User: The target is the PsbP C-terminal domain-containing protein from Candidatus Bathyarchaeota archaeon.

Target sequence: MFETLKIHGIEIKYPEEWVIHPIIKLERLRGELGFSLNKQDATPKLILSWKPLDQSKRKYGSAEEQAEATIKIMQKDGSLKSLEVVTHEKIEINGHNAVLYNIKVTLYKPALIMIKPKFIVKTVKFAMLFCEESDRSITIYSETEESDEKKDLFKEILSSLICHQPKTLNI

Starting nanobody, numbered sequentially: EVQLVESGGGLVQAGGSLRLSCVASGISLSLGGLAWYRQPPGNERDWVATINFIQIDYADSVKGRFTVSRDNAKNTLYLQMNSLEPEDTATYYCWDAYRKIWGQGTLVTVSS

Predicted complex (target, then binder):
């Protein structure tokens, strides 16, 4: 079953067993939340992040440009052994143009003791959109193991996103 | 058993640079939910920067001067601080929001 997060005019549904972790102070124009599977597993399942739109627009003409730049920055990260863009697509979320990436990353494990294997492979999905109505750039990101959800849980959660309140609600 | 340990603090003149490290032991660093905070003398902890797998974000007061990075093989989060000002004087902490763990802190003093 799903619960609904409502904060500063942003809404998103998430599985009821997930736990929410504020990462920074949650303000109208800037915030970051992590969602973990349950109380016993703090590993993040999804991160929802928002920041002032003008901050993004100073560098990028679109959410797609921001996502492409993000991929390039990640590819230069010394912590990654490799990054493969499996798919990327333009989608619509709550009436906004958005971009969705599905990537496969290989990470170095810490070399604690002779531990095998030396690498972790993860599937990462992320979406980015610019919301002019709320003056926010919004990012949603999830990381999963190889055998992630048989049904596309990330897309189901993503499709529930409301990035600003409709004007017809007068709230 | 699980610890975050900061290091690299010290005394530096205004305009100088320092690199702080936050080493995790007993666990692997989270890919998300990691942050740097600082506590100026006599004040509350202020947010400095957040890093997750996709993005890094900075407080306005440090943007352009501070850079966060990580090295998963060394289980370490870094804060590179350039163009330091006396207002940057604080104890710096790394924070794992998912595990609710603070490091012990490392003092940075910026003299004029």
């Amino acid at each position: 079953m799903f619960e609904t997060l409502k904060i500063h005019g942003i809404e998103i549904k998430y599985p009821e067993e997930w736990v929410i972790h504020p990462i920074i102070k949650l303000e109208r124009l800037r915030g970051e939340l992590g969602f973990s599977l349950n109380k016993q597993d703090a590993t993040p399942k999804l991160i929802l992040s928002w920041k002032p739109l003008d901050q993004s627009k100073r560098k990028y003409g679109s959410a797609e440009e921001q996502a492409e730049a993000t991929i390039k920055i990640m590819q230069k990260d010394g912590s990654l052994k490799s990054l493969e863009v499996v798919t990327h697509e333009k989608i619509e979320i709550n009436g906004h143009n958005a971009v969705l990436y599905n990537i496969k990353v290989t990470l170095y494990k810490p070399a604690l003791i002779m531990i095998k294997p030396k690498f972790i492979v993860k599937t990462v999905k992320f979406a980015m959109l610019f919301c002019e109505e709320s003056d926010r750039s919004i990012t949603i990101y999830s990381e999963t193991e190889e055998s992630d959800e048989k049904k596309d849980l990330f897309k189901e959660i993503l499709s529930s996103l409301i990035c600003h309140q409709p004007k017809t609600l007068n709230i | 058993e699980v610890q975050l340990v900061e290091s690299g603090g010290g005394l530096v003149q205004a305009g100088g640079s320092l690199r702080l490290s936050c080493v995790a032991s007993g666990i692997s660093l989270s890919l998300g939910g990691l942050a740097w905070y600082r506590q100026p003398p006599g004040n509350e902890r202020d947010w400095v920067a957040t890093i997750n797998f996709i993005q890094i974000d900075y407080a306005d007061s440090v943007k352009g001067r501070f850079t966060v990075s990580r090295d998963n093989a060394k289980n370490t989060l870094y804060l590179q601080m350039n163009s330091l000002e006396p207002e940057d004087t604080a104890t710096y902490y790394c924070w794992d929001a998912y595990r609710k763990i603070w490091g012990q802190g490392t003092l940075v003093t910026v003299s004029s």

Reply: All structures and effects on binding here are computed predictions, not measurements.

User: The first trial is F53L, in CDR2, where Phe53 packs against target Met74, Leu80, Val105, Leu107, Val124 and Tyr141. How does it change affinity?

Reply: It probably raises it, and F53L is carried forward. Leu53 keeps only Tyr141 of those partners, while binder Ser28 gains target Pro110. A smaller side chain may let the binder settle better.

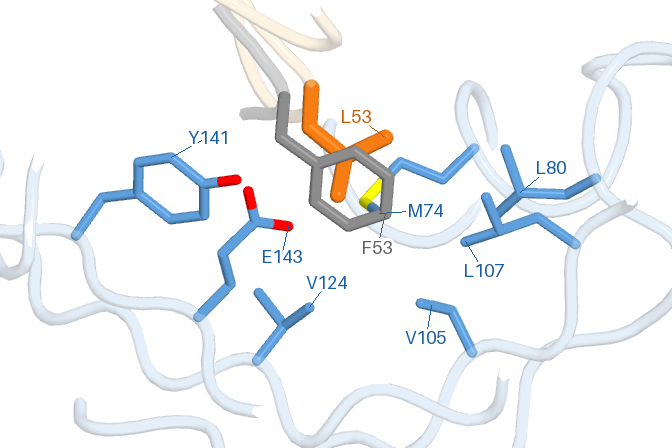
F53L, with the old side chain gray, the new one orange and target residues, including Met74 and Tyr141, blue. These views use one predicted model apiece and draw its polar contacts as dashes; the discussion ignores those that don't recur across predictions.

User: In CDR1, Gly33 only grazes target Ile23. Does G33L enhance binding?

Reply: No, predicted binding falls. Leu33 rests against Ile23, but binder Asp57 trades its salt bridge with target Arg30 for one with Lys51 and nears the like-charged Glu32. The added bulk may disturb that charged patch.

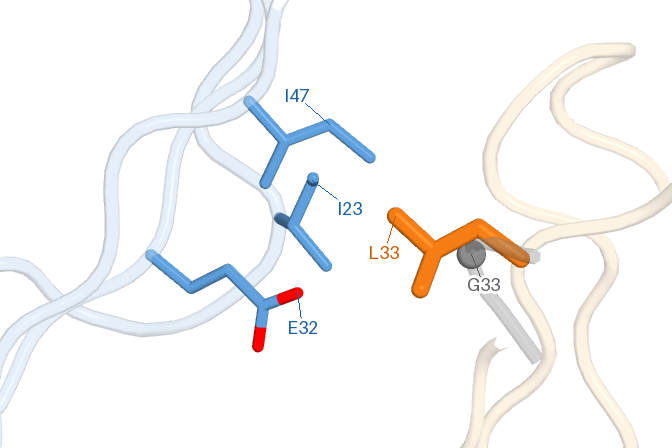
G33L beside target Ile23, Glu32 and Ile47.

User: Binder Leu53 touches target Tyr141. Is L53Y an improvement over the best design so far?

Reply: No, it is a predicted step backward. Tyr53 lies against target Leu107 and Val124 instead. Both aromatic residues trail leucine, suggesting that a ring fits less comfortably here.

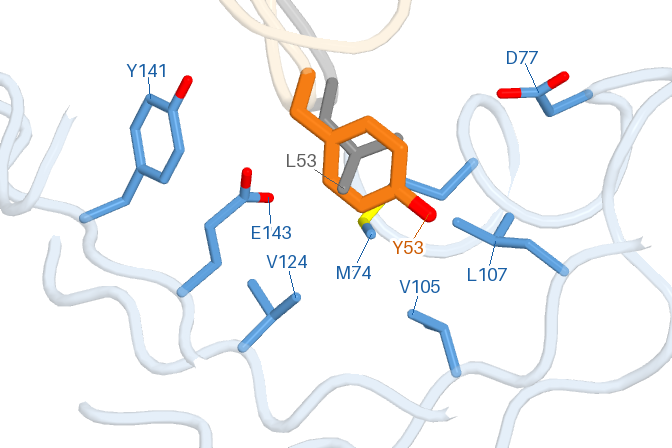
L53Y among target Leu107, Val124 and Tyr141.

User: In CDR3, Lys100 brushes target His21 and Ala42. How does K100R change affinity?

Reply: It probably leaves it unchanged, so lysine stays. Arg100 hydrogen-bonds to target His21 and the Lys39 backbone, without evident benefit.

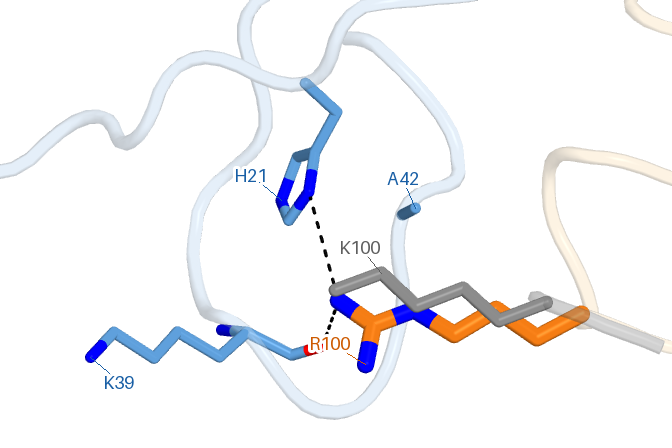
K100R near target His21, Lys39 and Ala42.

User: In CDR2, Ile54 sits against target Met74, Phe126 and Tyr141. Does I54S enhance binding?

Reply: No, it is expected to reduce it. The binder shifts, leaving Ser54 against target Ile73 and Met74. Serine is probably too small and polar for the original hydrophobic pocket.

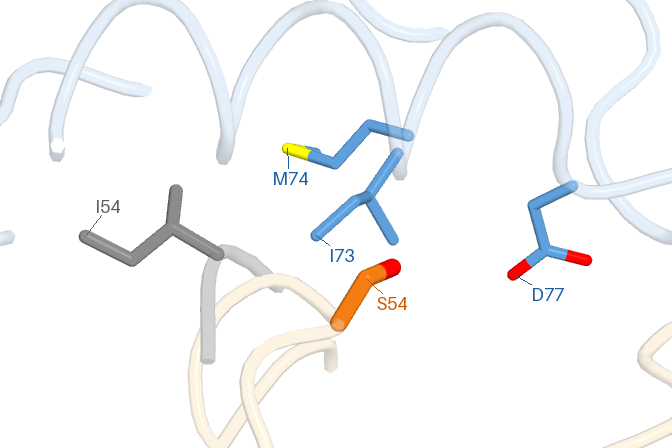
I54S near target Ile73 and Met74, with the old binder laid onto the new pose.

User: Asp57, also in CDR2, forms a salt bridge with target Arg30. Is D57P an improvement?

Reply: No, the prediction is a large step backward. Pro57 loses the bridge and scarcely reaches target Glu32. Besides removing the charge, proline may strain the backbone.

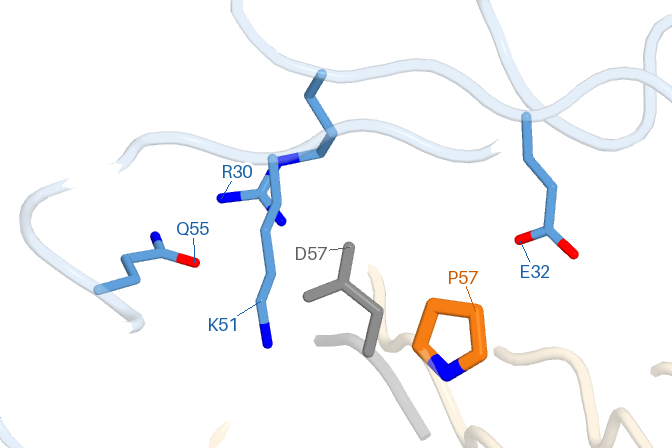
D57P beside target Arg30 and Glu32.

User: How does I54L change affinity, given binder Ile54's contacts with target Met74, Phe126 and Tyr141?

Reply: It probably makes little difference, and isoleucine stays. Leu54 keeps all three partners, so another branched hydrophobic residue of this size seems acceptable.

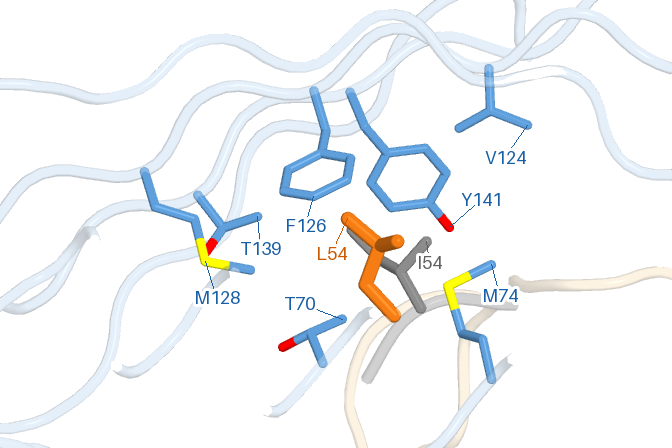
I54L among target Met74, Phe126 and Tyr141.

User: D57I also replaces the aspartate paired with target Arg30. Does it enhance binding?

Reply: No, modelled binding weakens. Ile57 leans on Arg30 but cannot pair with its charge. Together with proline's result, this suggests that the salt bridge matters.

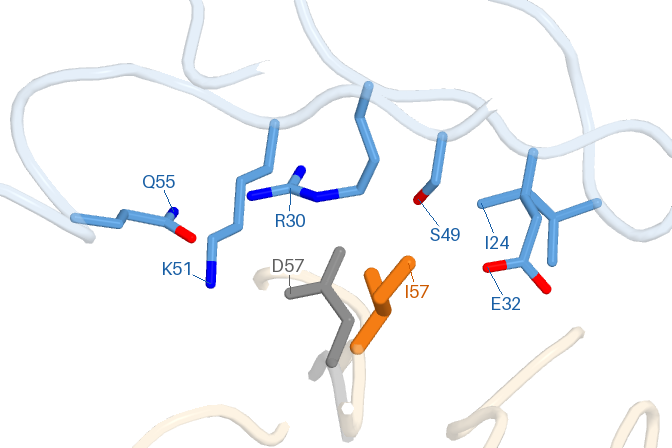
D57I near target Arg30, Glu32 and Lys51.

User: In CDR3, Tyr98 contacts target Thr43 and Pro44 and shares a backbone hydrogen bond with Ala42. Is Y98Q an improvement?

Reply: No, it is a computed setback. Gln98 touches target Ala42 and hydrogen-bonds to the Asp41 backbone, which apparently cannot replace a ring's broad packing surface.

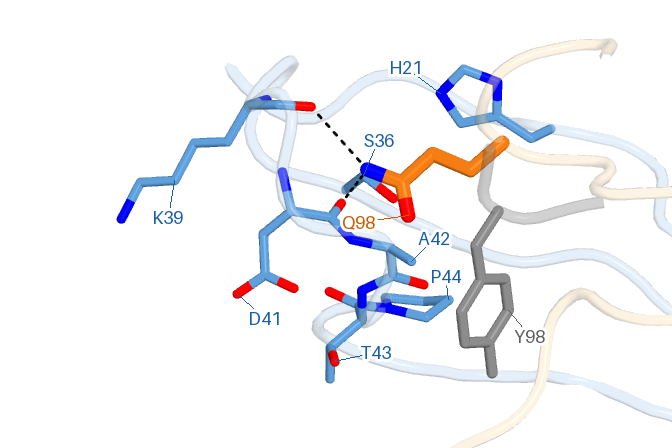
Y98Q beside target Asp41, Ala42 and Pro44.

User: I54M again replaces the isoleucine against target Met74, Phe126 and Tyr141. What happens to affinity?

Reply: It probably drops sharply. Met54 has the same partners, so those contacts don't explain the loss. The pocket may prefer a branched side chain to a longer, flexible one.

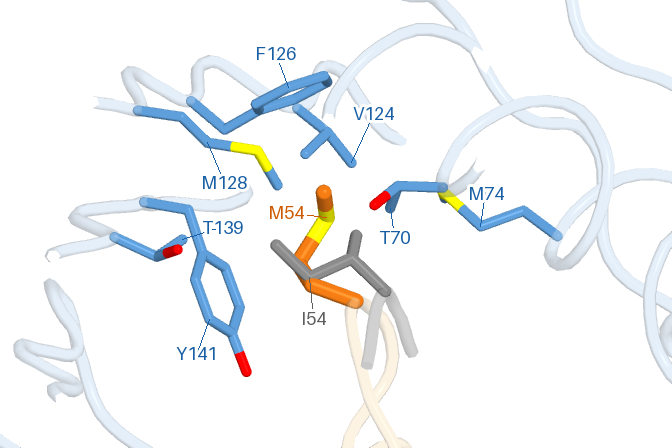
I54M among target Met74, Phe126 and Tyr141.

User: In CDR1, Ser28 rests on target Pro110. Does S28L enhance binding?

Reply: No, predicted binding is far worse. The binder cannot be placed reliably on the target, so there are no new contacts to interpret. Leucine may be too bulky here.

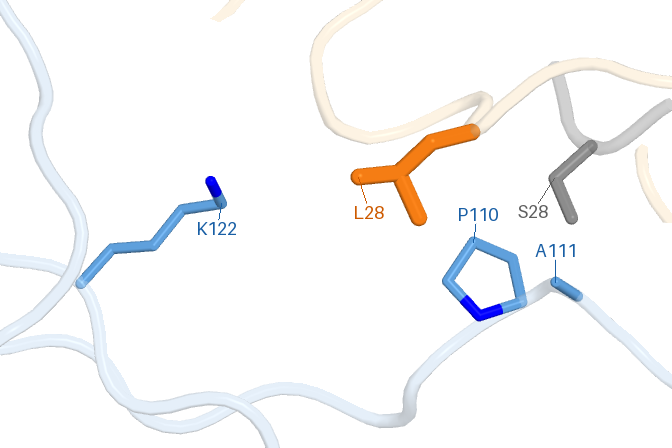
S28L laid onto the earlier design's pose, near target Pro110, Ala111 and Lys122.

User: In CDR3, Ala97 touches target Ile23. Is A97E an improvement over the best design so far?

Reply: No, it is predicted to be a major setback. Glu97 still meets Ile23, and binder Asp57 approaches the like-charged target Glu32. Putting a carboxylate against a hydrophobic side chain is probably costly.

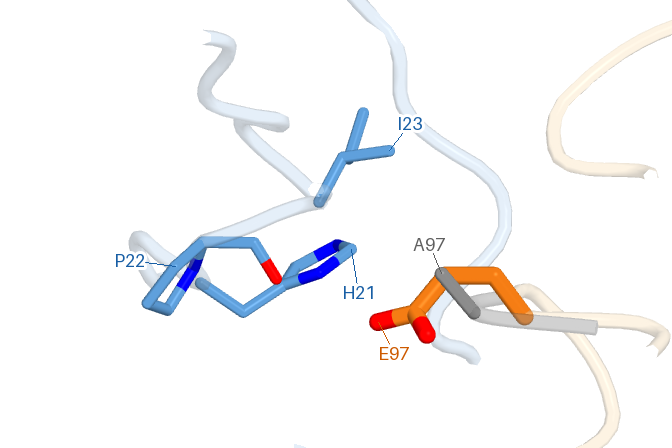
A97E beside target His21, Pro22 and Ile23.

User: In CDR2, Asn52 makes only glancing contact with target Glu32. How does N52V change affinity?

Reply: It probably lowers it. Val52 packs against target Ile47 and Tyr141, but binder Asp57 loses its bridge to target Arg30, and binder Tyr98 its backbone bond to target Ala42. Those losses may outweigh the packing.

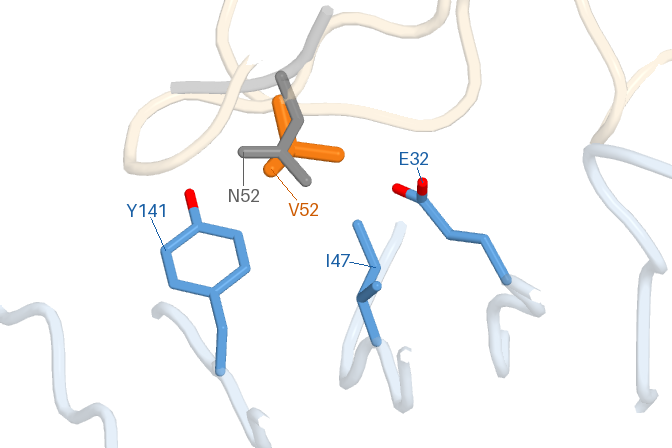
N52V among target Glu32, Ile47 and Tyr141.

User: In CDR1, Leu31 lies against target Leu107 and Lys122. Does L31T enhance binding?

Reply: Yes, predicted binding improves, and the mutation is kept. Thr31 hydrogen-bonds to target Glu143. Binder Thr50 also gains a hydrogen bond to target Glu32, and the binder's Leu53 backbone gains one to target Tyr141. A small hydroxyl-bearing residue seems to suit the acidic neighbor and may help seat CDR2.

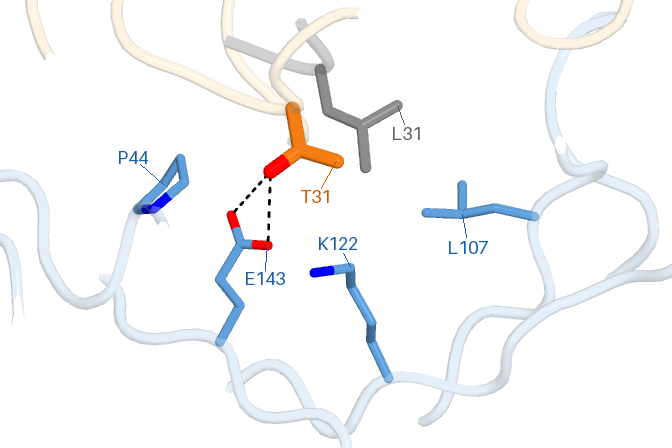
L31T near target Leu107, Lys122 and Glu143.

User: With Thr31 in place, binder Gly33 lightly touches target Ile23 and Ile47. Is G33L an improvement on this background?

Reply: No, it is again a predicted step backward. Leu33 meets Ile23, but hydrogen bonds to target Glu143, Glu32 and Thr139 disappear. Losing on both backgrounds suggests there is little room here.

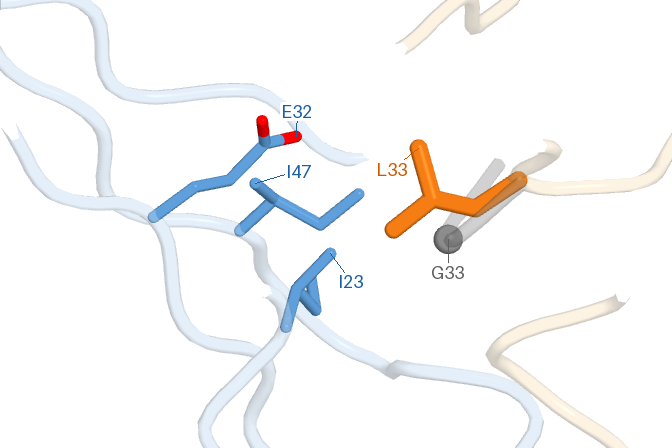
G33L in the Thr31 design, beside target Ile23, Glu32 and Ile47.

User: Binder Tyr98 now contacts target His21, Gly34, Phe35, Ser36, Ala42 and Pro44, and hydrogen-bonds to the Phe35 and Leu46 backbones. How does Y98F change affinity?

Reply: It probably raises it, and Y98F is carried forward. Phe98 gives up those hydrogen bonds but keeps the packing and adds target Thr43 and Ile47. The ring may nestle better without its hydroxyl.

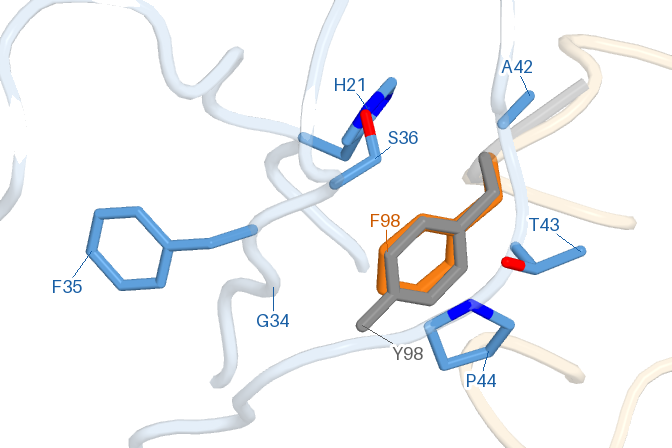
Y98F among target His21, Phe35, Thr43 and Pro44.

User: Binder Leu53 now touches target Leu107, Tyr141 and Glu143, and its backbone hydrogen-bonds to Tyr141. Does L53M enhance binding?

Reply: No, predicted binding is about the same, so leucine stays. Met53 exchanges target Glu143 for Val124 and keeps the rest. Either nonaromatic hydrophobic side chain seems to fit.

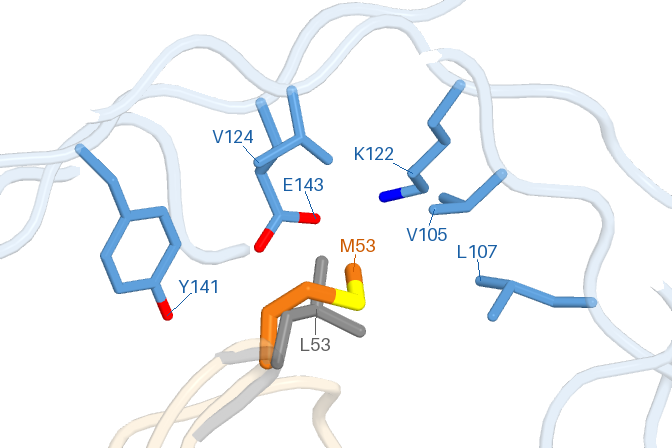
L53M among target Leu107, Val124 and Tyr141.

User: Which design is best overall?

Reply: The one combining F53L, L31T and Y98F, which is predicted to bind far better than the start, with a confidently modelled interface.

Final sequence: EVQLVESGGGLVQAGGSLRLSCVASGISLSTGGLAWYRQPPGNERDWVATINLIQIDYADSVKGRFTVSRDNAKNTLYLQMNSLEPEDTATYYCWDAFRKIWGQGTLVTVSS

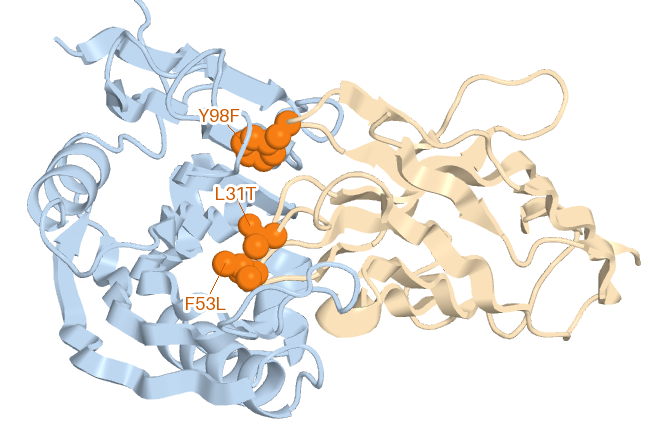
The whole final complex, with the target pale blue, the binder pale orange and the side chains changed by F53L, L31T and Y98F as orange spheres.

User: What does this target want from a binder?

Reply: The predictions favor hydrophobic side chains of well-matched shape. In CDR2, that means leucine or methionine at 53 against target Leu107 and Tyr141, and isoleucine or leucine at 54 against target Met74, Phe126 and Tyr141. In CDR3, they favor phenylalanine at 98 near target Phe35 and Pro44, and alanine at 97 against target Ile23.

Around these, they favor polar partners: threonine at 31 for target Glu143, aspartate at 57 for target Arg30, and asparagine at 52 for target Glu32. Binder Tyr37, Trp47, Thr50, Gln55 and Asp60 also contact the target, though no trial tests them.

On the binder, the predictions argue against bulk at 28 or 33, aromatic rings at 53, serine or methionine at 54, valine at 52, glutamate at 97, and losing either the charge at 57 or the ring at 98.